# A nanobody against the helical face of a tail assembly chaperone

A glutamine set between two leucines marks one helix of the target, a tail assembly chaperone. Its amide can both donate and accept hydrogen bonds, while its neighbours offer only hydrocarbon side chains.

Target sequence: MEIELNINGEIKKFTRTKPLSLADTLLALELQLKQQKRAEKESETAKDLKDNLSDICEFLSKFFDNQFSLKEAYEGLDPKSIATVNRFVEQALGGEDENL

The binder is a nanobody, a single antibody domain with the recognition loops CDR1, CDR2 and CDR3.

Starting sequence: QVQLQESGGGLVQAGGSLRLSCTTSGFNMRFYPLSWFRQAPGEEREFVGEIFSLVDSTRYADSVKGRFTISRDNAKNTFYLQMNSLKTEDTAVYYCARAIPGLRLKPTPENYGPWGQGTQVTVSS

In silico complex, binder last:
């Protein structure tokens, strides 16, 4: 599994080589629980949006064994890469690959 | 492959009850928030309710609170929408959907998928 980040004007590629485990499932479930609590609020604020993006970046950093920081993910992830992040979360939850 | 399929729709008189089912495959549904939406002719899909992952806590649109109940049976890979005290305004095609993992701000259609094909509920006066 791979992700690209723009770090200091350079595109850097990061690779996850570990097999998926229940530790990854826990990371994904923790992200979902934070999102559930935020979704129970019926009104969305700018802080809620920022907090949700930060939680996603924290998941990414931990999922890739801290090869990059939360800040590096937040500043370097192409917004169009959200679909890729969704795939990583789904795989961590034991879901089927969309490309099958 | 991730699949969802609704069933149990039909014609029912106002004040009556109906139970919809959504059968799932290709994912562990305990790990995902699961939702019901509905769409009347000429309108956008409207959020009805959702059961959260890991726990059985639920939330509902104001228009259905107290009348509709969502539950799940993980052993059967199925979750349900129990609709009581039905009104003609509840007439719609009802869809079940899985929340898109990793992106959830509001219960709007773009934050859900894949979707089932829909089941028609018609409430007559």

All structures and binding effects described here are computed, not measured. Residues are numbered sequentially along each chain, not by an antibody scheme. Each step mutates the parent sequence, meaning the best design so far, and is judged against it.

## The three loops

Step 1 mutates binder tyrosine 32 to arginine in CDR1. The starting design has no dependable placement on the target, so the tyrosine has no assignable contacts. According to the prediction, the mutation makes the binder worse at holding the target. The variant cannot be placed either, which leaves the cost of trading a ring for a charge unexplained.

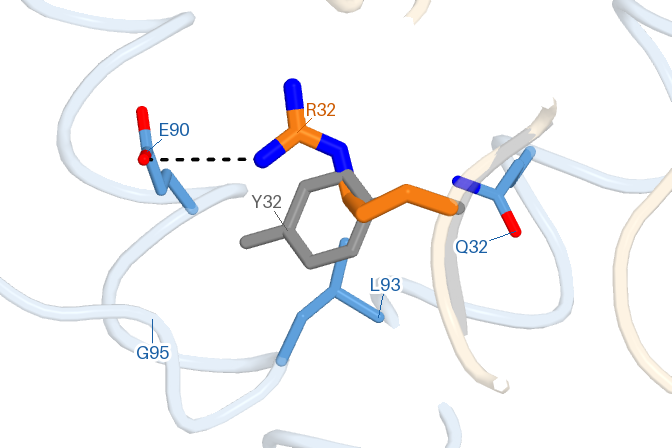
Binder tyrosine 32 to arginine, with the old side chain gray, the new one orange, and target Gln32, Glu90, Leu93 and Gly95 blue. Each close-up shows one of several predicted models, with close polar atoms joined by dashes; only those that persist from model to model count as bonds in the text.

In step 2 the binder is altered by serine 53 to leucine and arginine 59 to tyrosine in CDR2, and lysine 106 to arginine in CDR3, again with no earlier contacts to consult. Its predicted grip is thereby tightened, and this variant becomes the parent sequence.

A defined complex now appears. Binder Tyr59 lies against target Glu40, while binder Arg106 hydrogen-bonds to the backbone of target Glu42 and rests on Glu44. Binder Leu53 finds no lasting partner. Arginine's broad guanidinium group plausibly suits this acidic target loop, but the gain belongs to the three mutations together.

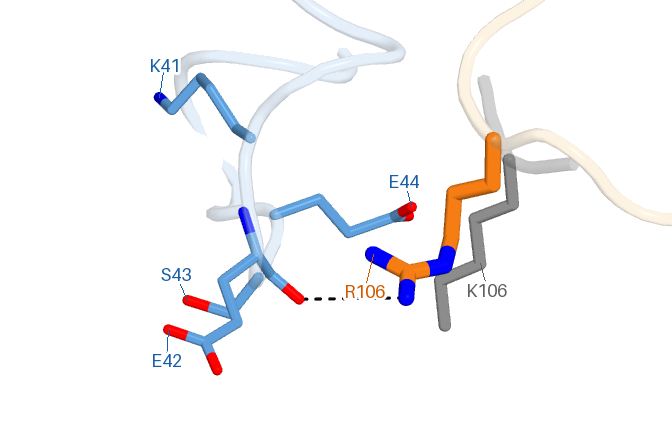
Binder lysine 106 to arginine, with target Lys41, Glu42, Ser43 and Glu44.

Step 3 changes binder phenylalanine 31 to arginine. The ring nestles against target Thr25, Leu29 and Leu93, and its backbone hydrogen-bonds to target Gln32. The variant's computed binding parallels that of the parent sequence, which is retained. Arg31 keeps the Leu29 contact and the Gln32 bond, and gives up the other packing for a hydrogen bond to the Leu93 backbone. The exchange appears roughly even.

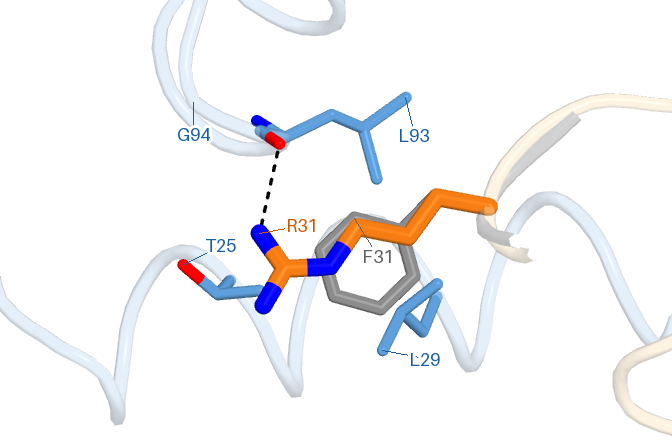
Binder phenylalanine 31 to arginine, with target Thr25, Leu29, Leu93 and Gly94.

## The helical surface from target Glu40 to Glu90

Step 4 combines binder proline 33 to tyrosine, tyrosine 59 to valine and proline 101 to lysine. On the target, the first of these touches Gln36, the second Glu40, and the third Val89 and Glu90. If we introduce all three, the model shows much looser binding. No reliable arrangement remains, and the loss cannot be divided among the three disturbed patches.

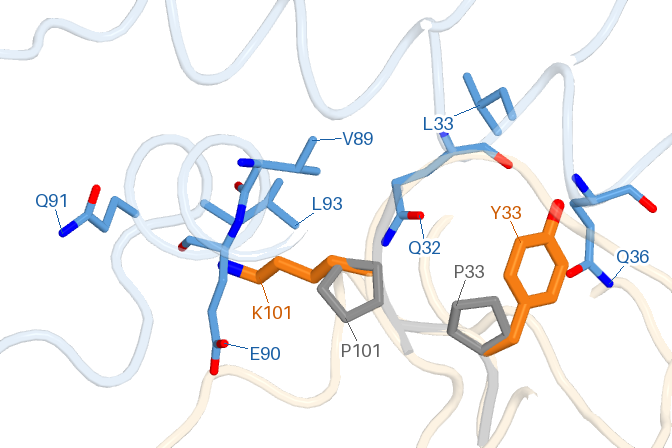
Binder proline 101 to lysine and proline 33 to tyrosine, laid onto the parent's pose, with target Gln32, Gln36, Val89 and Glu90.

Step 5 mutates only binder proline 101 to leucine, replacing the CDR3 ring that sits on target Val89 and Glu90. The prediction is that this makes the binder worse at holding the target, and its position becomes uncertain. Leucine is also nonpolar, so hydrophobicity alone seems insufficient here.

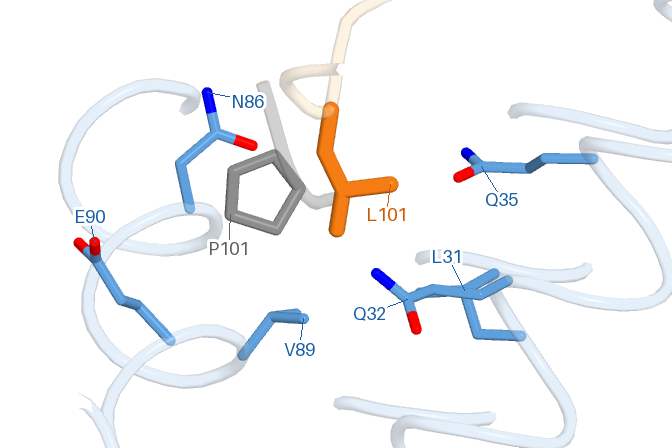
Binder proline 101 to leucine, with target Gln32, Asn86, Val89 and Glu90.

In step 6 the binder is altered by serine 57 to arginine, at a CDR2 position that hydrogen-bonds to target Glu40. Its modelled grip stays about as it was, and the serine is kept. Arg57 forms a salt bridge with the same glutamate. The cost of desolvating the charges and ordering a long side chain may cancel the added attraction.

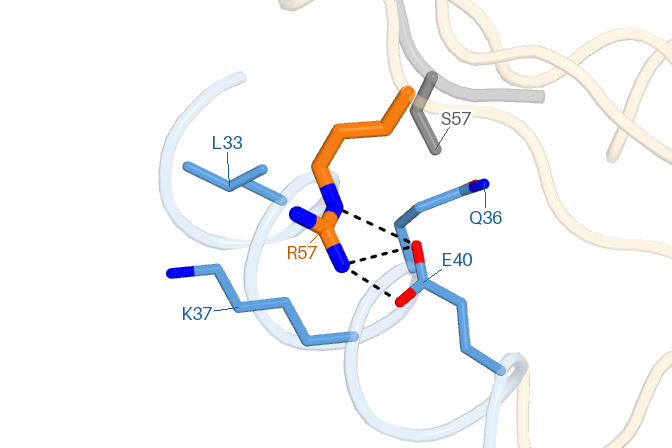
Binder serine 57 to arginine, with target Leu33, Gln36, Lys37 and Glu40.

Step 7 joins binder serine 57 to alanine, tyrosine 59 to leucine and leucine 103 to isoleucine. The first two residues engage target Glu40, and the third leans on target Ile56 and Ile82. The variant's predicted binding falls far short of the parent sequence, with no settled complex. Losing both a hydroxyl and a ring beside Glu40 could be responsible, as could the shifted branch point at 103.

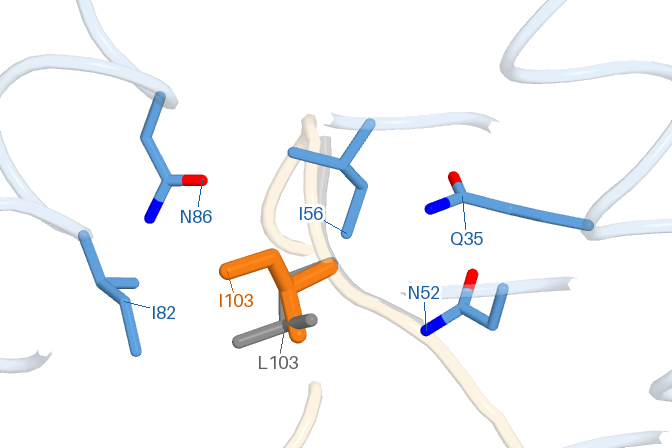
Binder leucine 103 to isoleucine, with target Asn52, Ile56, Ile82 and Asn86.

Step 8 returns to the contact with target Val89 and Glu90. If we mutate binder proline 101 to tryptophan, we can expect much looser binding. The binder no longer docks convincingly, perhaps because a large indole cannot fit where the compact proline ring does.

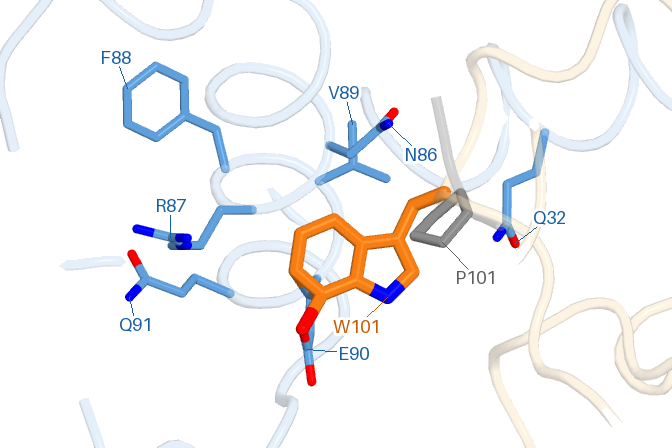
Binder proline 101 to tryptophan, with target Asn86, Phe88, Val89 and Glu90.

Step 9 changes binder proline 101 to asparagine, over the same target pair. By the calculation, this makes the binder far worse at holding the target, and no clear binding geometry emerges. Asparagine is small, so bulk cannot be the whole explanation. Taken with leucine and tryptophan, it suggests that proline supplies both a close nonpolar fit and a restrained backbone.

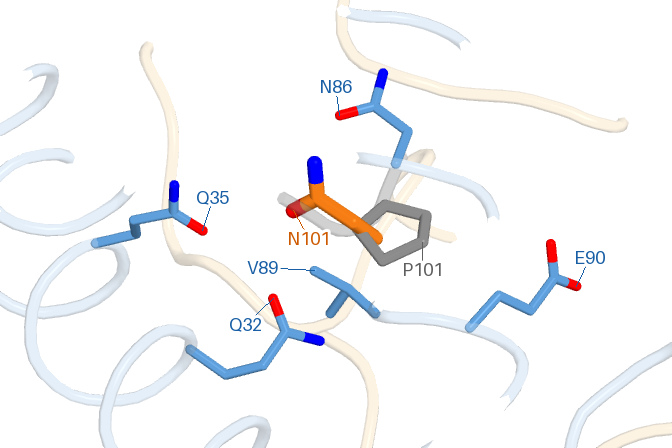
Binder proline 101 to asparagine, laid onto the parent's pose, with target Asn86, Val89 and Glu90.

## CDR3 and the target's glutamines

In step 10 the binder is altered by proline 101 to glycine, leucine 103 to tyrosine and arginine 106 to lysine. Their target partners are, respectively, Val89 and Glu90, Ile56 and Ile82, and Glu42 and Glu44. The predicted grip is greatly loosened, and the complex is left undefined. Removal of the proline may suffice, although the other mutations could contribute.

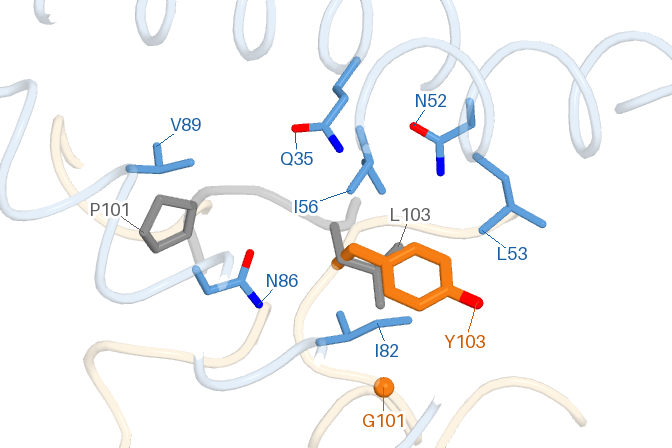
Binder leucine 103 to tyrosine and proline 101 to glycine, with target Ile56, Ile82, Asn86 and Val89.

Step 11 brings binder leucine 54 to threonine, proline 101 to histidine and glycine 102 to arginine. The leucine touches target Leu29, the proline covers target Val89 and Glu90, and the glycine backbone hydrogen-bonds to target Gln35. In computed binding, the variant greatly underperforms the parent sequence. There are no trustworthy contacts to inspect, so the missing proline is again only a likely contributor.

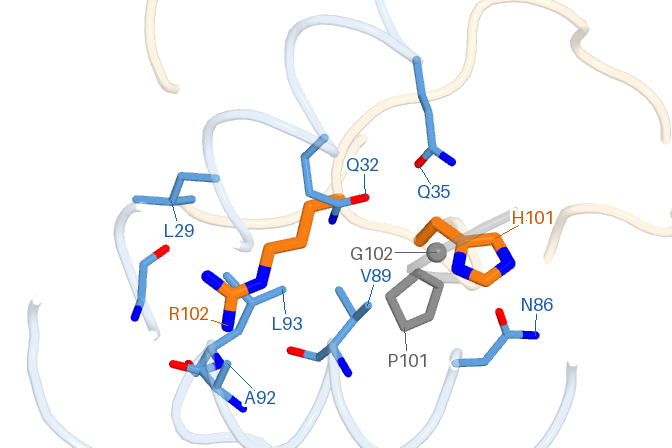
Binder glycine 102 to arginine and proline 101 to histidine, laid onto the parent's pose, with target Gln32, Gln35, Asn86 and Val89.

Step 12 isolates the position whose backbone bonds to target Gln35. If we mutate binder glycine 102 to histidine, the model shows steady binding, and the parent sequence stands. His102 preserves the bond. Nearby, binder Leu103 shifts from target Ile56 to target Leu53, and binder Arg106 leaves target Glu44. A bond made through the main chain can apparently survive the addition of a side chain.

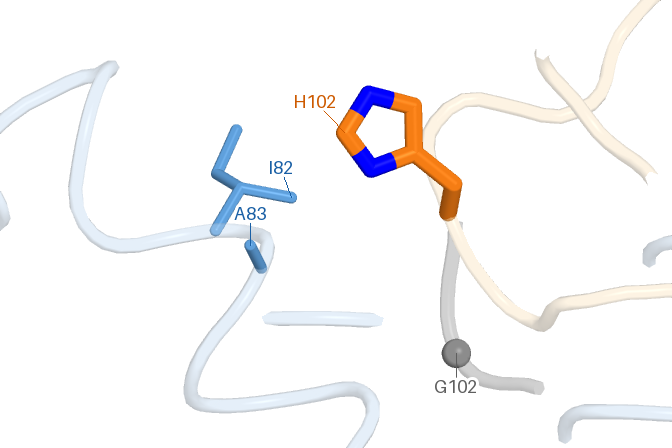
Binder glycine 102 to histidine, with the parent laid onto the new pose, beside target Ile82 and Ala83.

Step 13 changes the same partner of target Gln35, binder glycine 102, to leucine. According to the prediction, this leaves the binder worse at holding the target, without a credible docking. Since histidine is tolerated, size alone is an unlikely cause. A branched, nonpolar side chain may be a poorer neighbour for the target's amides.

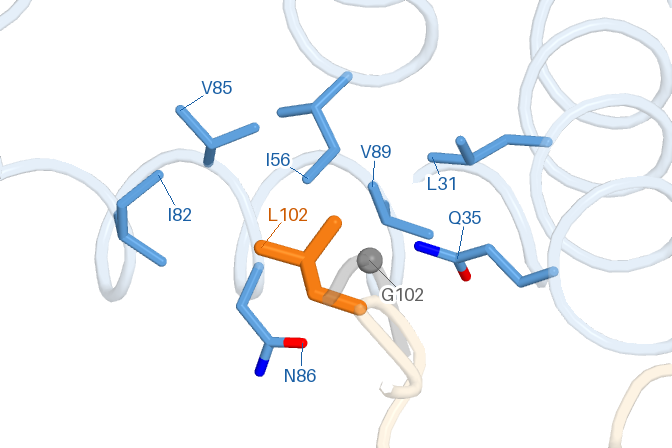
Binder glycine 102 to leucine, with target Leu31, Gln35, Val85 and Asn86.

In step 14 the binder is altered by phenylalanine 52 to leucine, proline 101 to arginine and arginine 104 to lysine. The phenylalanine spans target Gln32, Leu33 and Gln36, the proline meets target Val89 and Glu90, and the arginine hydrogen-bonds to Gln36. The expected grip is sharply loosened, and the binder's placement is unresolved. Loss of either ring could matter, but the effects are not separable.

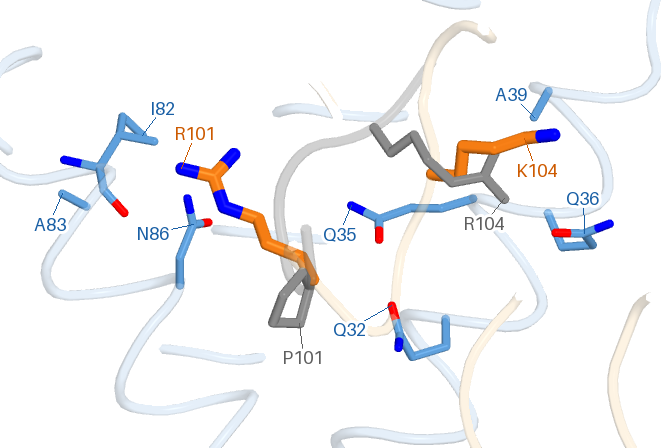
Binder proline 101 to arginine and arginine 104 to lysine, laid onto the parent's pose, with target Gln32, Gln35, Gln36 and Asn86.

Step 15 combines binder tyrosine 32 to alanine, proline 33 to asparagine and leucine 103 to isoleucine. These residues rest, in turn, on target Leu93, Gln36, and the pair Ile56 and Ile82. The variant's modelled binding trails the parent sequence by a wide margin and yields no firm structure. Binder Pro101 is intact, so other positions evidently matter too. Isoleucine 103 also appears in step 7, but never alone, and the loss of CDR1 packing is an equally plausible cause.

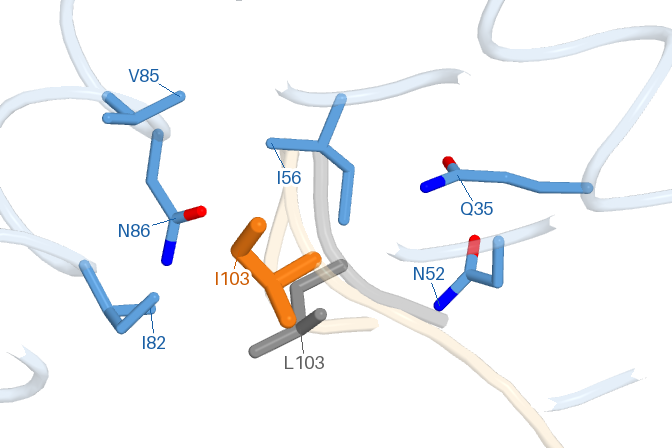
Binder leucine 103 to isoleucine, with target Gln35, Ile56, Ile82 and Val85.

## CDR3 beside target Asn52

Step 16 mutates binder leucine 105 to glycine. The leucine lies against target Leu49 and Asn52 and shares a main-chain hydrogen bond with target Ala39. If we introduce the glycine, the prediction shows tighter binding, and the variant becomes the parent sequence.

Gly105 only grazes target Ala39, Glu44 and Asn52, and binder Arg104 loses its bond to target Gln36. Binder Leu103, however, gains packing against target Asn52 and Leu53 and a backbone hydrogen bond to target Asn86. The benefit is probably indirect, with a small, flexible residue letting its neighbours settle more favorably.

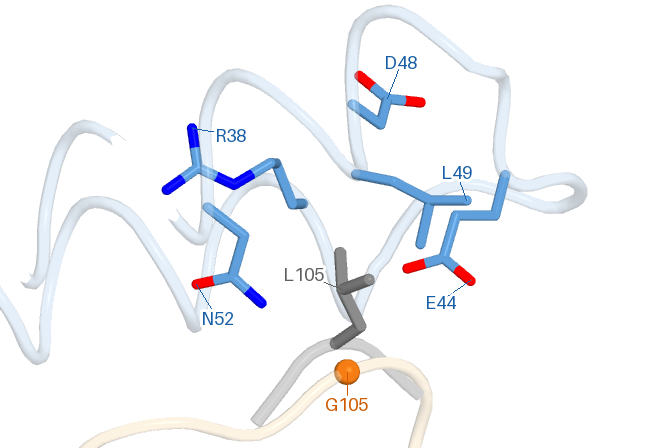
Binder leucine 105 to glycine, with target Arg38, Glu44, Leu49 and Asn52.

Step 17 changes binder arginine 104 to glycine. In the new parent sequence, this arginine hydrogen-bonds to target Gln32 and Gln35, lies along Gln35, and bonds through its backbone to target Asn52. The mutation is predicted to make the binder better at holding the target, and it is carried forward.

Gly104 merely brushes Gln35 and Asn52. The backbones of binder Gly102 and Leu103 take over the bonds to target Gln32 and Asn52, respectively, and binder Ile100 comes to rest on target Asn86. Leu103 gives up its packing against target Asn52, Leu53 and Ile56. The main chain may satisfy the target's amides at less cost than a long, mobile arginine.

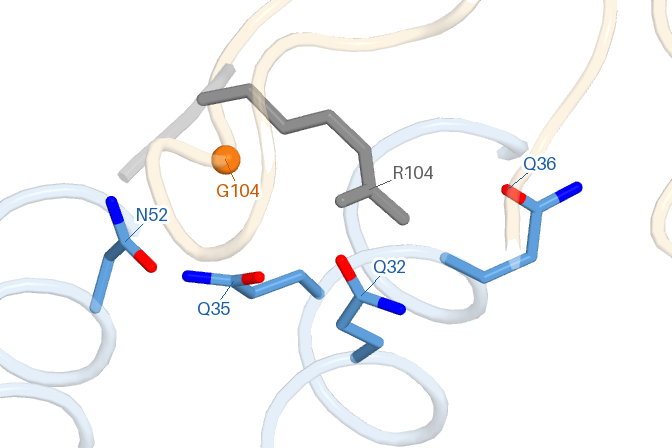
Binder arginine 104 to glycine, with target Gln32, Gln35, Gln36 and Asn52.

## The whole interface

The best design is the product of step 17. It carries serine 53 to leucine, arginine 59 to tyrosine, arginine 104 to glycine, leucine 105 to glycine and lysine 106 to arginine. Its predicted binding is far better than that of the start, although the modelled interface warrants only moderate confidence.

Final sequence: QVQLQESGGGLVQAGGSLRLSCTTSGFNMRFYPLSWFRQAPGEEREFVGEIFLLVDSTYYADSVKGRFTISRDNAKNTFYLQMNSLKTEDTAVYYCARAIPGLGGRPTPENYGPWGQGTQVTVSS

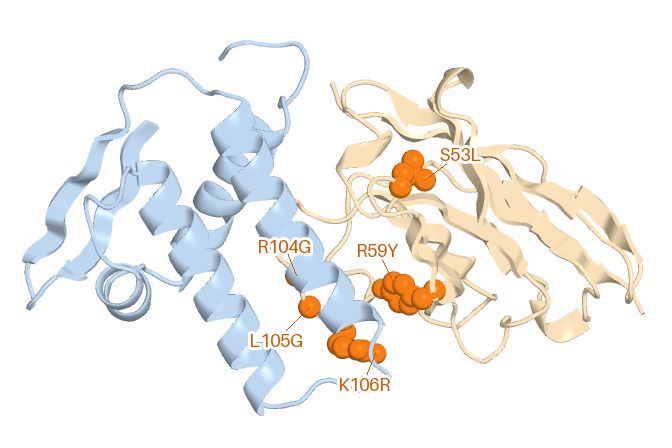
The final complex, with the target pale blue, the binder pale orange, and side chains that differ from the start as orange spheres.

The predictions favor a binder that lays aromatic and nonpolar side chains across the target's helices. Binder Phe31, Tyr32, Phe52, Leu54 and Val55 together cover target Leu29, Leu33 and Leu93, while binder Pro33 and Glu50 meet target Gln36. Most of these assignments rest on modelled contacts rather than on single mutations.

Near the target's acidic residues, the favored design uses polar partners. Binder Ser57 and Tyr59 engage target Glu40, binder Arg98 forms a salt bridge with target Glu90, and binder Arg106 bonds to the backbone of target Ala39, Lys41 and Glu42. Extra arginine at binder position 31 or 57 brings no predicted gain. Binder Asp62 sits near the like charge of target Glu42, a possible but untested liability.

In CDR3, the predictions favor rigid proline at 101, glycine or histidine at 102, and glycines at 104 and 105, with the loop's main chain bonding to target Gln32, Gln35, Asn52 and Asn86. They weigh against replacing Pro101, placing leucine at 102, and changing several packing residues at once.